Engineer: Here is the target, a diguanylate cyclase from Copranaerobaculum intestinale, possibly one domain of it: MFLMLDIDYFKQYNDLYGHVQGDVCIQKIANLIQKISHEENAISIRYGGEEFLVVKFSKHPFSAEAFAKKLLEAIKKEHIERSDTEQGCVSISAGLWYQKLHSIHHIEQGIKYADEALYEAKNAGRDQIVRSSCFDEMKDMSS
And here is the starting binder, a nanobody: DVQLVESGGGLVQPGGSLRLSCAASESIVAFYIMAWYRQGPGEQRELVAVIFTNGRTVYADSVKGRFTISRDNAKNMVYLLMSNLRPEDTAVYYCNRLLHGPWGQGTQVTVSS

Backbone model:
């Protein structure tokens, strides 16, 4: 499982509250993602400025969507206030890729597909999870 | 930005061993997925080995069992121990954070009899 996360409207948050408060916000979110990921035997990584990557390897089925939903709800429950959104609090969007890994090449592809799904989640209105269907429809990705 | 300096390459006979080192200019090794890539003559850069923040490793099939990626978080270093080297392992080797740029200069490994 690869889960790419991004803080919704974070540039606007920085524009409103300043970069020092923005850094505090990122740190709070990073700590919460790390805590929940650790509880679920997943690895959390800060992938970019306001982007995070969560990785889980499992031989057994698990609900990747339920895990991602837990993260999004936990961020909202932290209730980091902001006055420029309808919810009044900071939220995150997520892109999810959950397929069998067959080679090292699939690690880079899986992260790329999760990032593309994250882009779709943002375009669909943010504060949501989009799951990539790549490899389900592209198991013969090129011949 | 982050600078990466690869070292430890050289000329080695088939069956030989080398240990590559990667020094990062900032404290990043503990917090990112680190990787070794290689690029042979006229070839595209390919992913060789990955190490995750929890120490889990993944290898390309062509090097599995012969190469070992490791890290030292305190020194901000990544290593690639290469054993039982083959002529097809001849390449410039690069380290980086997975899917990040820019690239360092790399270190040349040449395996010839």
């Amino acid at each position: 499982m690869f889960l790419m996360l991004d803080i919704d409207y974070f540039k606007q948050y920085n524009d409103l509250y300043g970069h020092v408060q923005g850094d505090v916000c990122i740190q709070k979110i990073a700590n919460l993602i790390q805590k929940i990921s650790h509880e679920e035997n997943a690895i959390s990584i800060r992938y970019g400025g306001e982007e995070f990557l969560v990785v889980k390897f499992s031989k057994h089925p698990f609900s990747a969507e339920a895990f991602a939903k837990k993260l999004l709800e936990a961020i909202k429950k932290e209730h980091i206030e902001r006055s420029d959104t309808e919810q009044g609090c900071v939220s995150i969007s997520a892109g999810l890729w959950y397929q069998k890994l067959h080679s090292i090449h699939h690690i880079e592809q899986g992260i790329k597909y999760a990032d593309e799904a994250l882009y779709e989640a943002k375009n669909a209105g943010r504060d949501q999870i989009v799951r990539s269907s790549c490899f389900d429809e592209m198991k013969d990705m090129s011949s | 930005d982050v600078q990466l300096v690869e070292s430890g390459g050289g000329l080695v006979q088939p069956g030989g061993s080398l240990r590559l080192s990667c020094a990062a200019s900032e404290s990043i090794v503990a917090f990112y997925i680190m990787a070794w890539y290689r690029q042979g003559p006229g070839e595209q850069r390919e992913l060789v080995a990955v190490i995750f923040t929890n120490g889990r490793t993944v290898y390309a099939d062509s090097v599995k069992g012969r190469f070992t990626i490791s890290r030292d978080n305190a020194k901000n270093m990544v290593y690639l121990l290469m054993s039982n080297l083959r002529p097809e392992d001849t390449a410039v080797y690069y380290c980086n954070r997975l899917l990040h740029g820019p690239w360092g200069q790399g270190t040349q490994v040449t395996v010839s009899s």
Which part of the target does it sit on?

Analyst: A largely greasy patch. Strands supply I43, S44, I45, R46 and V55, loops supply Y47, G48 and F57, and helices supply I104, I107, E108, I111 and K112. On the binder, CDR1 and CDR2 face the strands, while CDR2, CDR3 and framework residues Y37 and L47 reach the helices. Numbering runs sequentially along each chain, so it isn't a standard antibody scheme. Every structure and every binding effect we discuss is computed, not measured, so whether any of these nanobodies really binds is unknown.

Engineer: The first mutant pairs I33L in CDR1 with Y59F in CDR2. I33 packs on the target's I45, and Y59 only grazes I104. Could these changes cost the binder some of its grip?

Analyst: No, the predicted grip tightens, and both changes carry forward into the reference. L33 still packs on I45 and F59 still grazes I104, while the side chain of T53 gains an H-bond to the backbone of S44. That new bond may help, but the pair doesn't show which change matters.

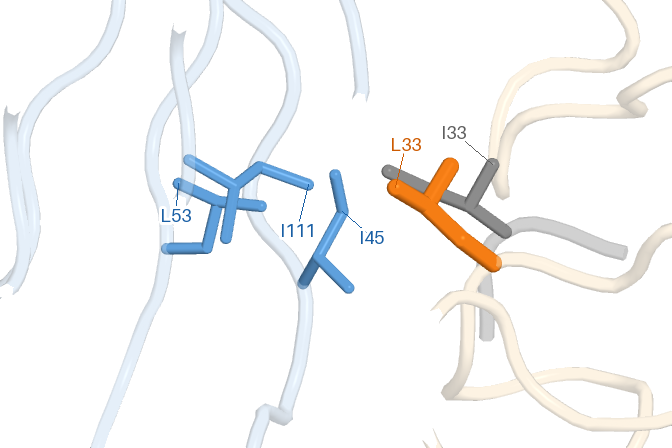
I33L, with the old side chain in gray, the new one in orange and target residues I45, L53 and I111 in blue. In every panel, a dashed line is a polar contact in that particular model; the description keeps to bonds found in a majority of the models.

Engineer: Next, L33P, at the position that packs on I45. Good idea or bad idea for binding?

Analyst: Bad idea; predicted binding drops, and the reference stays. P33 still packs on I45, but T53 loses its H-bond to the S44 backbone and H100 loses one to the Y47 backbone. Proline's rigid ring probably disturbs the loop around it.

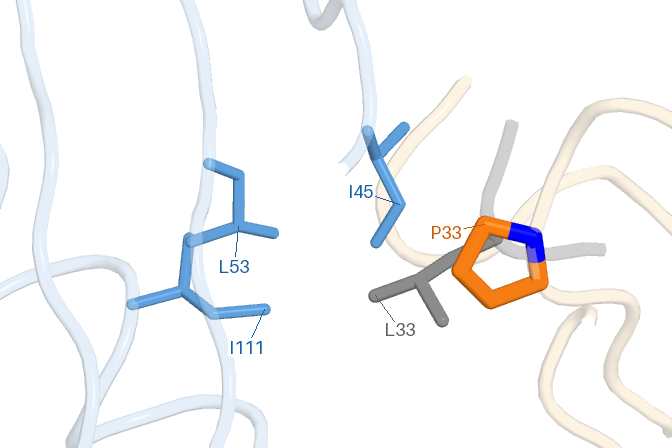
L33P beside target residues I45, L53 and I111.

Engineer: Now Y32G in CDR1 with V58I in CDR2. Y32 packs on R46 and Y47, V58 on I104 and I107. Does this mutant undermine what the reference already does well?

Analyst: Yes, by prediction it undermines it, so neither change is kept. I58 holds both isoleucines and adds F57, but G32 merely brushes I45. Elsewhere, F52 loses V55 and T53 its H-bond to S44. Glycine has no side chain to replace the tyrosine ring, a likely part of the loss, though the two changes aren't separated.

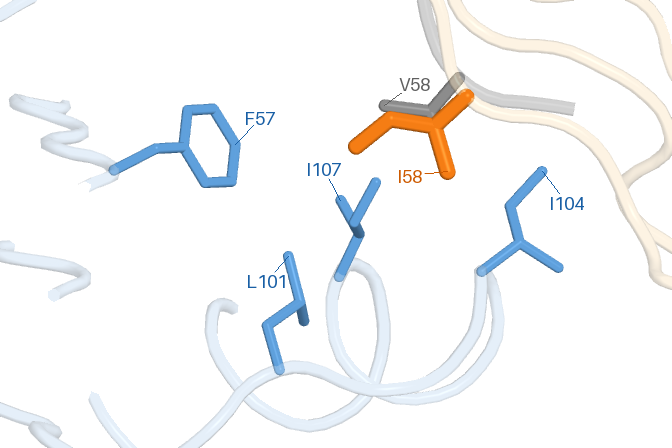
V58I beside target residues F57, L101, I104 and I107.

Engineer: Then L33M with F59G. L33 packs on I45 and F59 grazes I104. Had the binder carried these, would it have held on more firmly?

Analyst: No, less firmly, according to the prediction, and the reference is unchanged. M33 still packs on I45 and G59 still grazes I104, so the contacts don't explain the drop, and the pair leaves open which change is responsible.

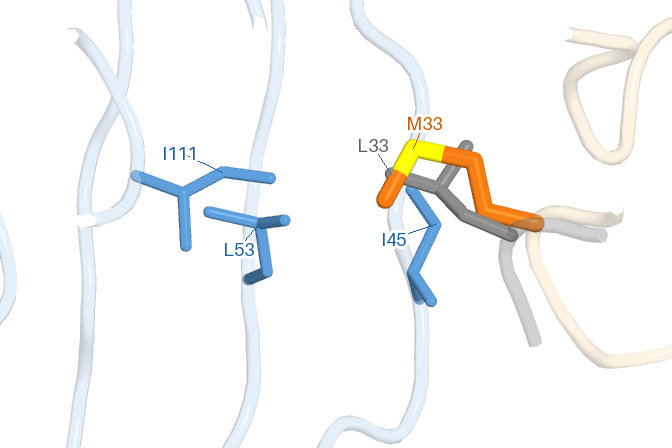
L33M beside target residues I45, L53 and I111.

Engineer: Y32R with T53R puts two arginines opposite the strands. Y32 packs on R46 and Y47; T53 packs on I45 and its side chain H-bonds to the S44 backbone. How would you categorise the mutant?

Analyst: Affinity-reducing, as predicted; the reference stands. The pose shifts. R32 H-bonds to the Y47 backbone and packs on Y47, and R53 H-bonds to the R46 backbone, yet L33 gives up I45 for Y47 and F52 loses V55. Two added positive charges near the target's own R46 are a plausible problem.

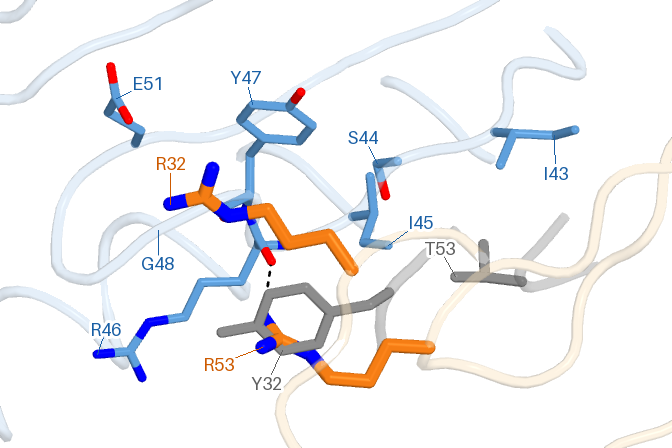
Y32R and T53R beside target residues I43, S44, I45, R46, Y47, G48 and E51.

Engineer: L33R swaps the leucine that packs on I45 for an arginine. Could that loosen the grip?

Analyst: Yes, and the predicted loss is large, so L33 remains. The model can't place R33 reliably, so there are no new contacts to read. A likely reason is that a charged side chain suits this greasy spot poorly.

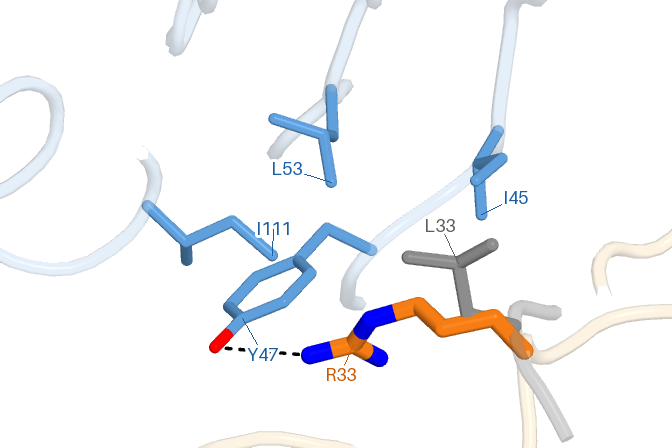
L33R beside target residues I45, Y47, L53 and I111.

Engineer: What about N54D in CDR2, where N54 packs on I43: good or bad for binding?

Analyst: Bad; binding is predicted to fall, and N54 stays in the reference. D54 still packs on I43, but the neighbouring T53 loses its H-bond to the S44 backbone. The change adds a negative charge at nearly the same size, so charge is the likelier culprit.

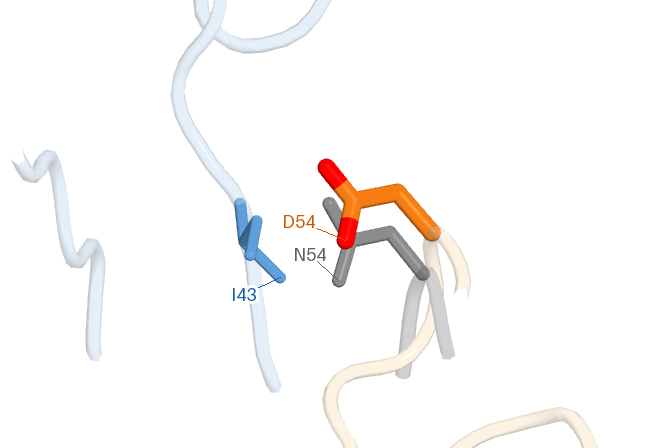
N54D beside target residue I43.

Engineer: L98I moves us to CDR3. L98 packs on E108. Does the change undermine the reference?

Analyst: No, it builds on it, in the prediction, and I98 joins the reference. I98 packs on I111 as well as E108, and Y37 now packs on E108 too. The extra greasy contact with I111 probably helps.

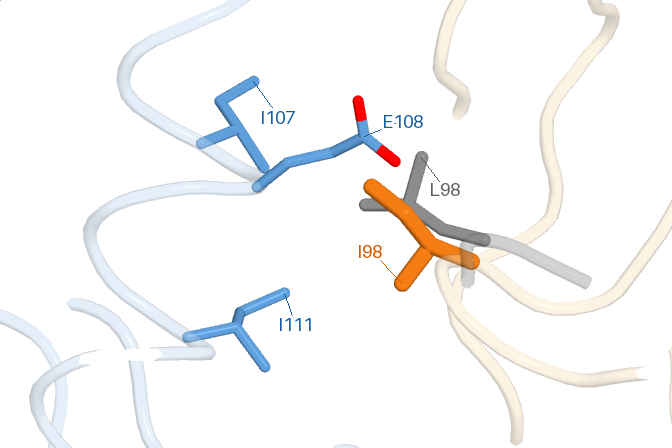
L98I beside target residues I107, E108 and I111.

Engineer: F31I, back in CDR1. F31 is joined to R46 by a backbone-to-backbone H-bond. Would the binder hold on more firmly with isoleucine there?

Analyst: No, about as firmly as before, by prediction, so F31 is retained. I31 keeps the backbone bond and its side chain packs on R46, while Y37 stops packing on E108. The main link here runs through the backbone, which may be why the swap is tolerated.

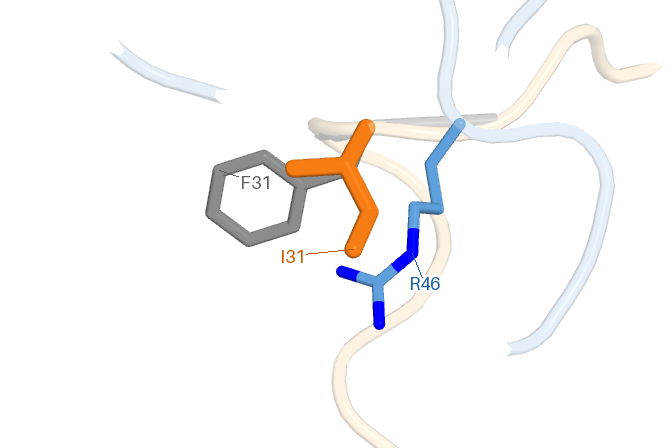
F31I beside target residue R46.

Engineer: Y32V tests that tyrosine alone, the one packing on R46 and Y47. Which category?

Analyst: Affinity-reducing, the prediction says, and Y32 stays. V32 only skims I45 and R46 and no longer reaches Y47. Valine is smaller and has no aromatic ring, which probably accounts for the lost packing.

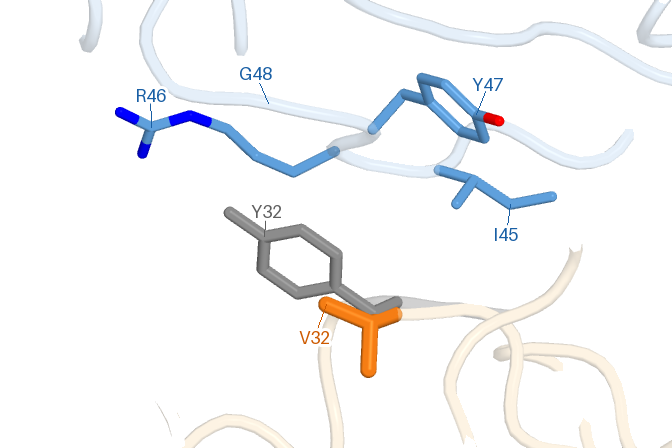
Y32V beside target residues I45, R46, Y47 and G48.

Engineer: L33I would restore the starting residue at 33, where leucine packs on I45. Does that cost any grip?

Analyst: Yes, the predicted grip loosens, so leucine is kept. I33 still packs on I45, and I98 gains I107, but F31 loses its backbone bond with R46 and Y32 lets go of both R46 and Y47. The two side chains are equally greasy, so the difference in shape is the likely cause.

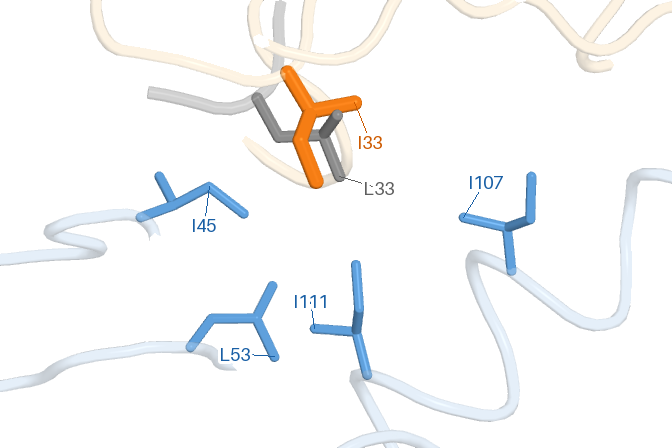
L33I beside target residues I45, L53, I107 and I111.

Engineer: L99Y, in CDR3. L99 packs on E108, I111 and K112. Good idea or bad?

Analyst: Bad; predicted binding declines, and L99 stays. Y99 does form an H-bond to E108 while packing on E108 and I111, but Y37 loses both its H-bond to and its packing on E108, and I98 leaves E108 as well. The larger ring seems to displace partners already using that residue.

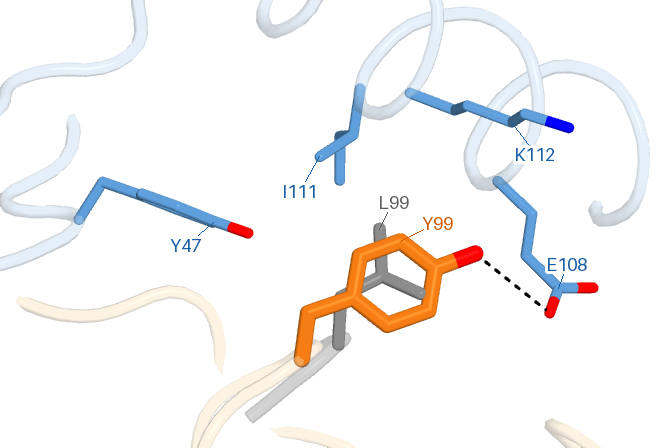
L99Y beside target residues Y47, E108, I111 and K112.

Engineer: Y32N puts a small polar residue where tyrosine packs on R46 and Y47. Does it undermine the reference?

Analyst: Yes, badly, in the prediction, and it goes no further. N32 has no lasting contact with the target. F31 loses its backbone bond with R46, F52 loses I45, and T53 loses its H-bond to S44. Asparagine is probably too small and too polar to stand in for the ring.

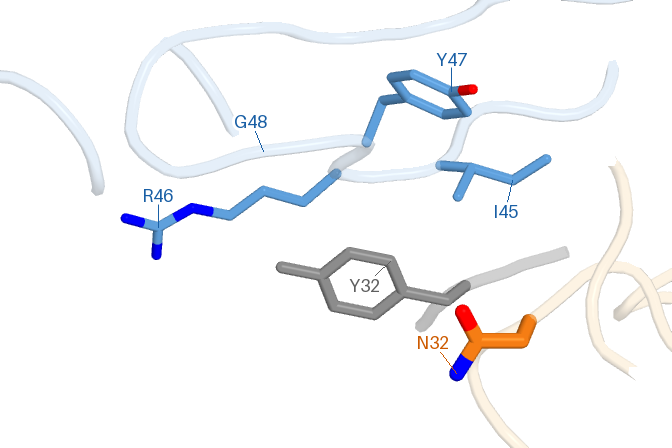
Y32N beside target residues I45, R46, Y47 and G48.

Engineer: And T53Q? T53 packs on I45 and its side chain H-bonds to the S44 backbone. Would glutamine hold the target more firmly?

Analyst: No, far less firmly, by prediction, so T53 is kept. Q53 still packs on I45 but makes no H-bond to S44, and F52 comes off I45. Glutamine's longer side chain probably fits this spot less well.

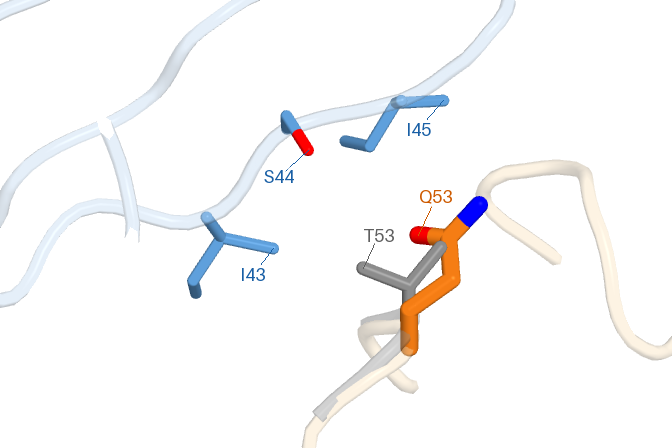
T53Q beside target residues I43, S44 and I45.

Engineer: L33A comes with H100Y. L33 packs on I45; H100 packs on Y47 and its side chain H-bonds to the Y47 backbone. Category?

Analyst: Strongly affinity-reducing, as modelled; the reference holds. A33 barely meets I45. Y100 still packs on Y47 without the H-bond, and F31's backbone bond with R46 goes too. Alanine's small size likely contributes, but the share of each change is unknown.

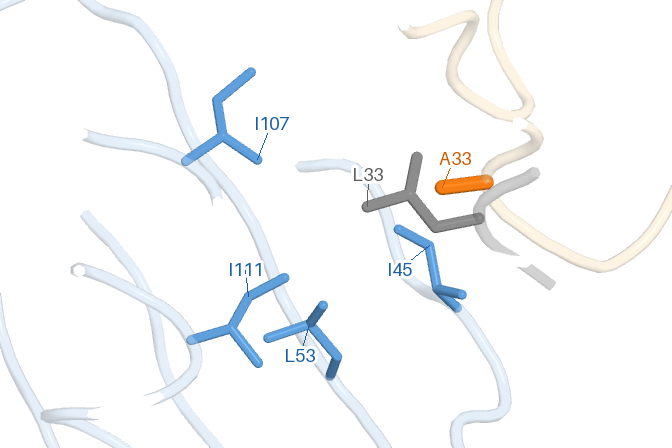
L33A beside target residues I45, L53, I107 and I111.

Engineer: F31S with L99I, then. F31 has its backbone bond with R46, and L99 packs on E108, I111 and K112. Could this pair cost some grip?

Analyst: Yes, the grip is predicted to loosen, and neither change is adopted. S31 keeps the backbone bond; I99 keeps E108 and I111 but misses K112. That lost packing may matter, though so may serine's smaller, more polar side chain.

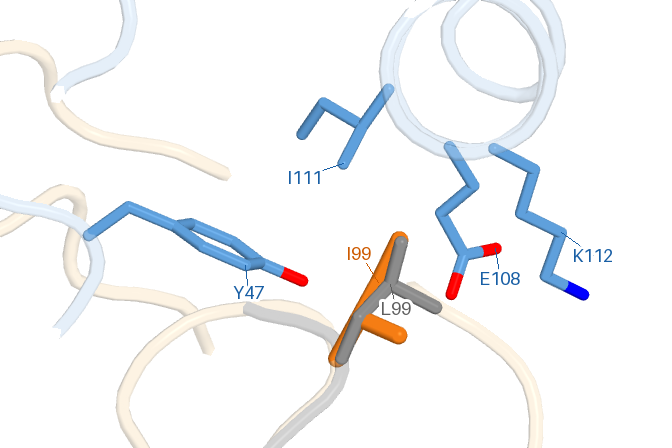
L99I beside target residues Y47, E108, I111 and K112.

Engineer: L33W with L99K adds bulk at one end and charge at the other. L33 packs on I45, L99 on E108, I111 and K112. Good or bad for binding?

Analyst: Bad; predicted binding falls sharply, and both leucines stay. W33 packs on I43, I45, L53 and V55, and K99 forms a salt bridge with E51 and packs on Y47. Yet K99 leaves the helix, Y32 loses R46 and Y47, and F31 loses its backbone bond. The new contacts apparently don't repay that disruption.

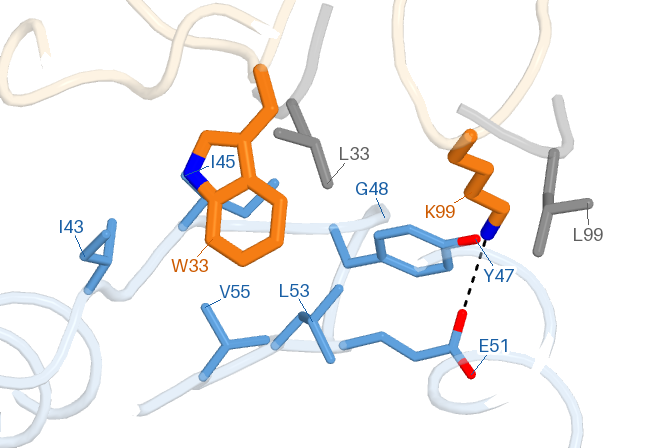
L33W and L99K beside target residues I43, I45, Y47, G48, E51, L53 and V55.

Engineer: V58E with G101E adds two acids. V58 packs on I104 and I107, while G101 has no lasting target contact. Does this undermine the reference?

Analyst: No, it improves on it, by prediction, and both changes are carried forward. E58 still packs on I104 and I107, E101 touches nothing steadily, and V50 loses I107. The contacts don't explain the gain, nor does the pair show which acid brings it.

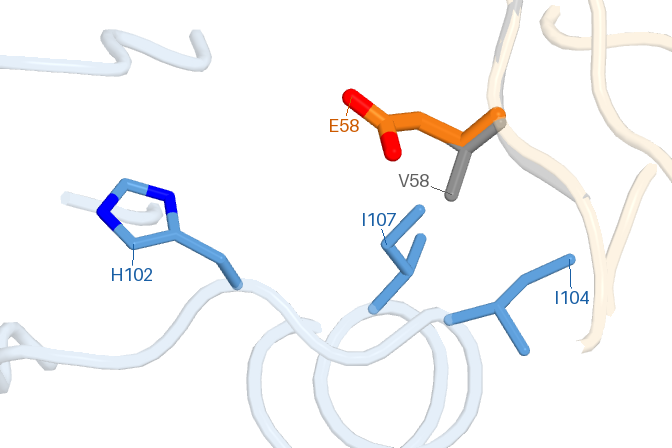
V58E beside target residues H102, I104 and I107.

Engineer: So which design is best overall?

Analyst: This last one, predicted to bind far better than the start. It carries I33L, Y59F, L98I, V58E and G101E: DVQLVESGGGLVQPGGSLRLSCAASESIVAFYLMAWYRQGPGEQRELVAVIFTNGRTEFADSVKGRFTISRDNAKNMVYLLMSNLRPEDTAVYYCNRILHEPWGQGTQVTVSS

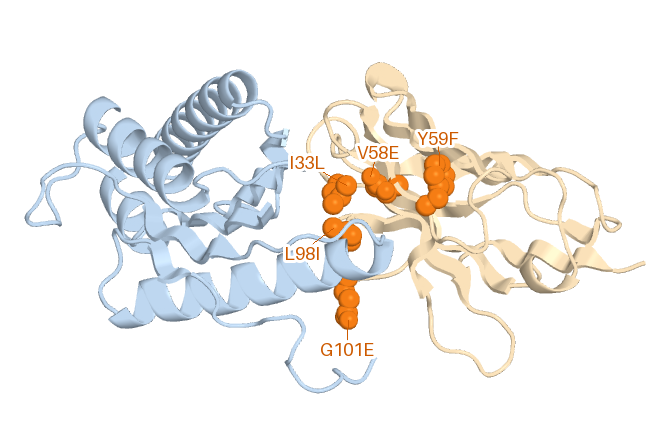
The whole final complex, target in pale blue and binder in pale orange, with side chains that differ from the start as orange spheres.

Engineer: What does this target want from a binder?

Analyst: The predictions favor a greasy, well-fitted core with a few precise polar links. At 33, facing I45, they favor leucine: proline, arginine and isoleucine each lose alone, and methionine, alanine and tryptophan lose in pairs. At 32, keep tyrosine against R46 and Y47; valine and asparagine fail alone, glycine and arginine in company.

At 53, a compact threonine that packs on I45 and H-bonds to the S44 backbone beats glutamine, and arginine also loses, though alongside Y32R. Next door, neutral N54 is preferred to aspartate. Position 31 is more forgiving, since isoleucine does as well as phenylalanine; serine was only tried with L99I.

Against the helices, isoleucine suits 98 and leucine suits 99. Tyrosine at 99 loses alone, isoleucine and lysine in pairs. Y37 and H100 look worth keeping for their H-bonds to E108 and the Y47 backbone, though Y37 was never changed and H100 only alongside L33A. Glutamate at 58 is acceptable at least together with E101, but its own effect is unresolved.

What to avoid is charge at 33, loss of the ring at 32, and any new contact that pulls its neighbours off the target. A longer contact list alone isn't a reliable sign of better predicted binding.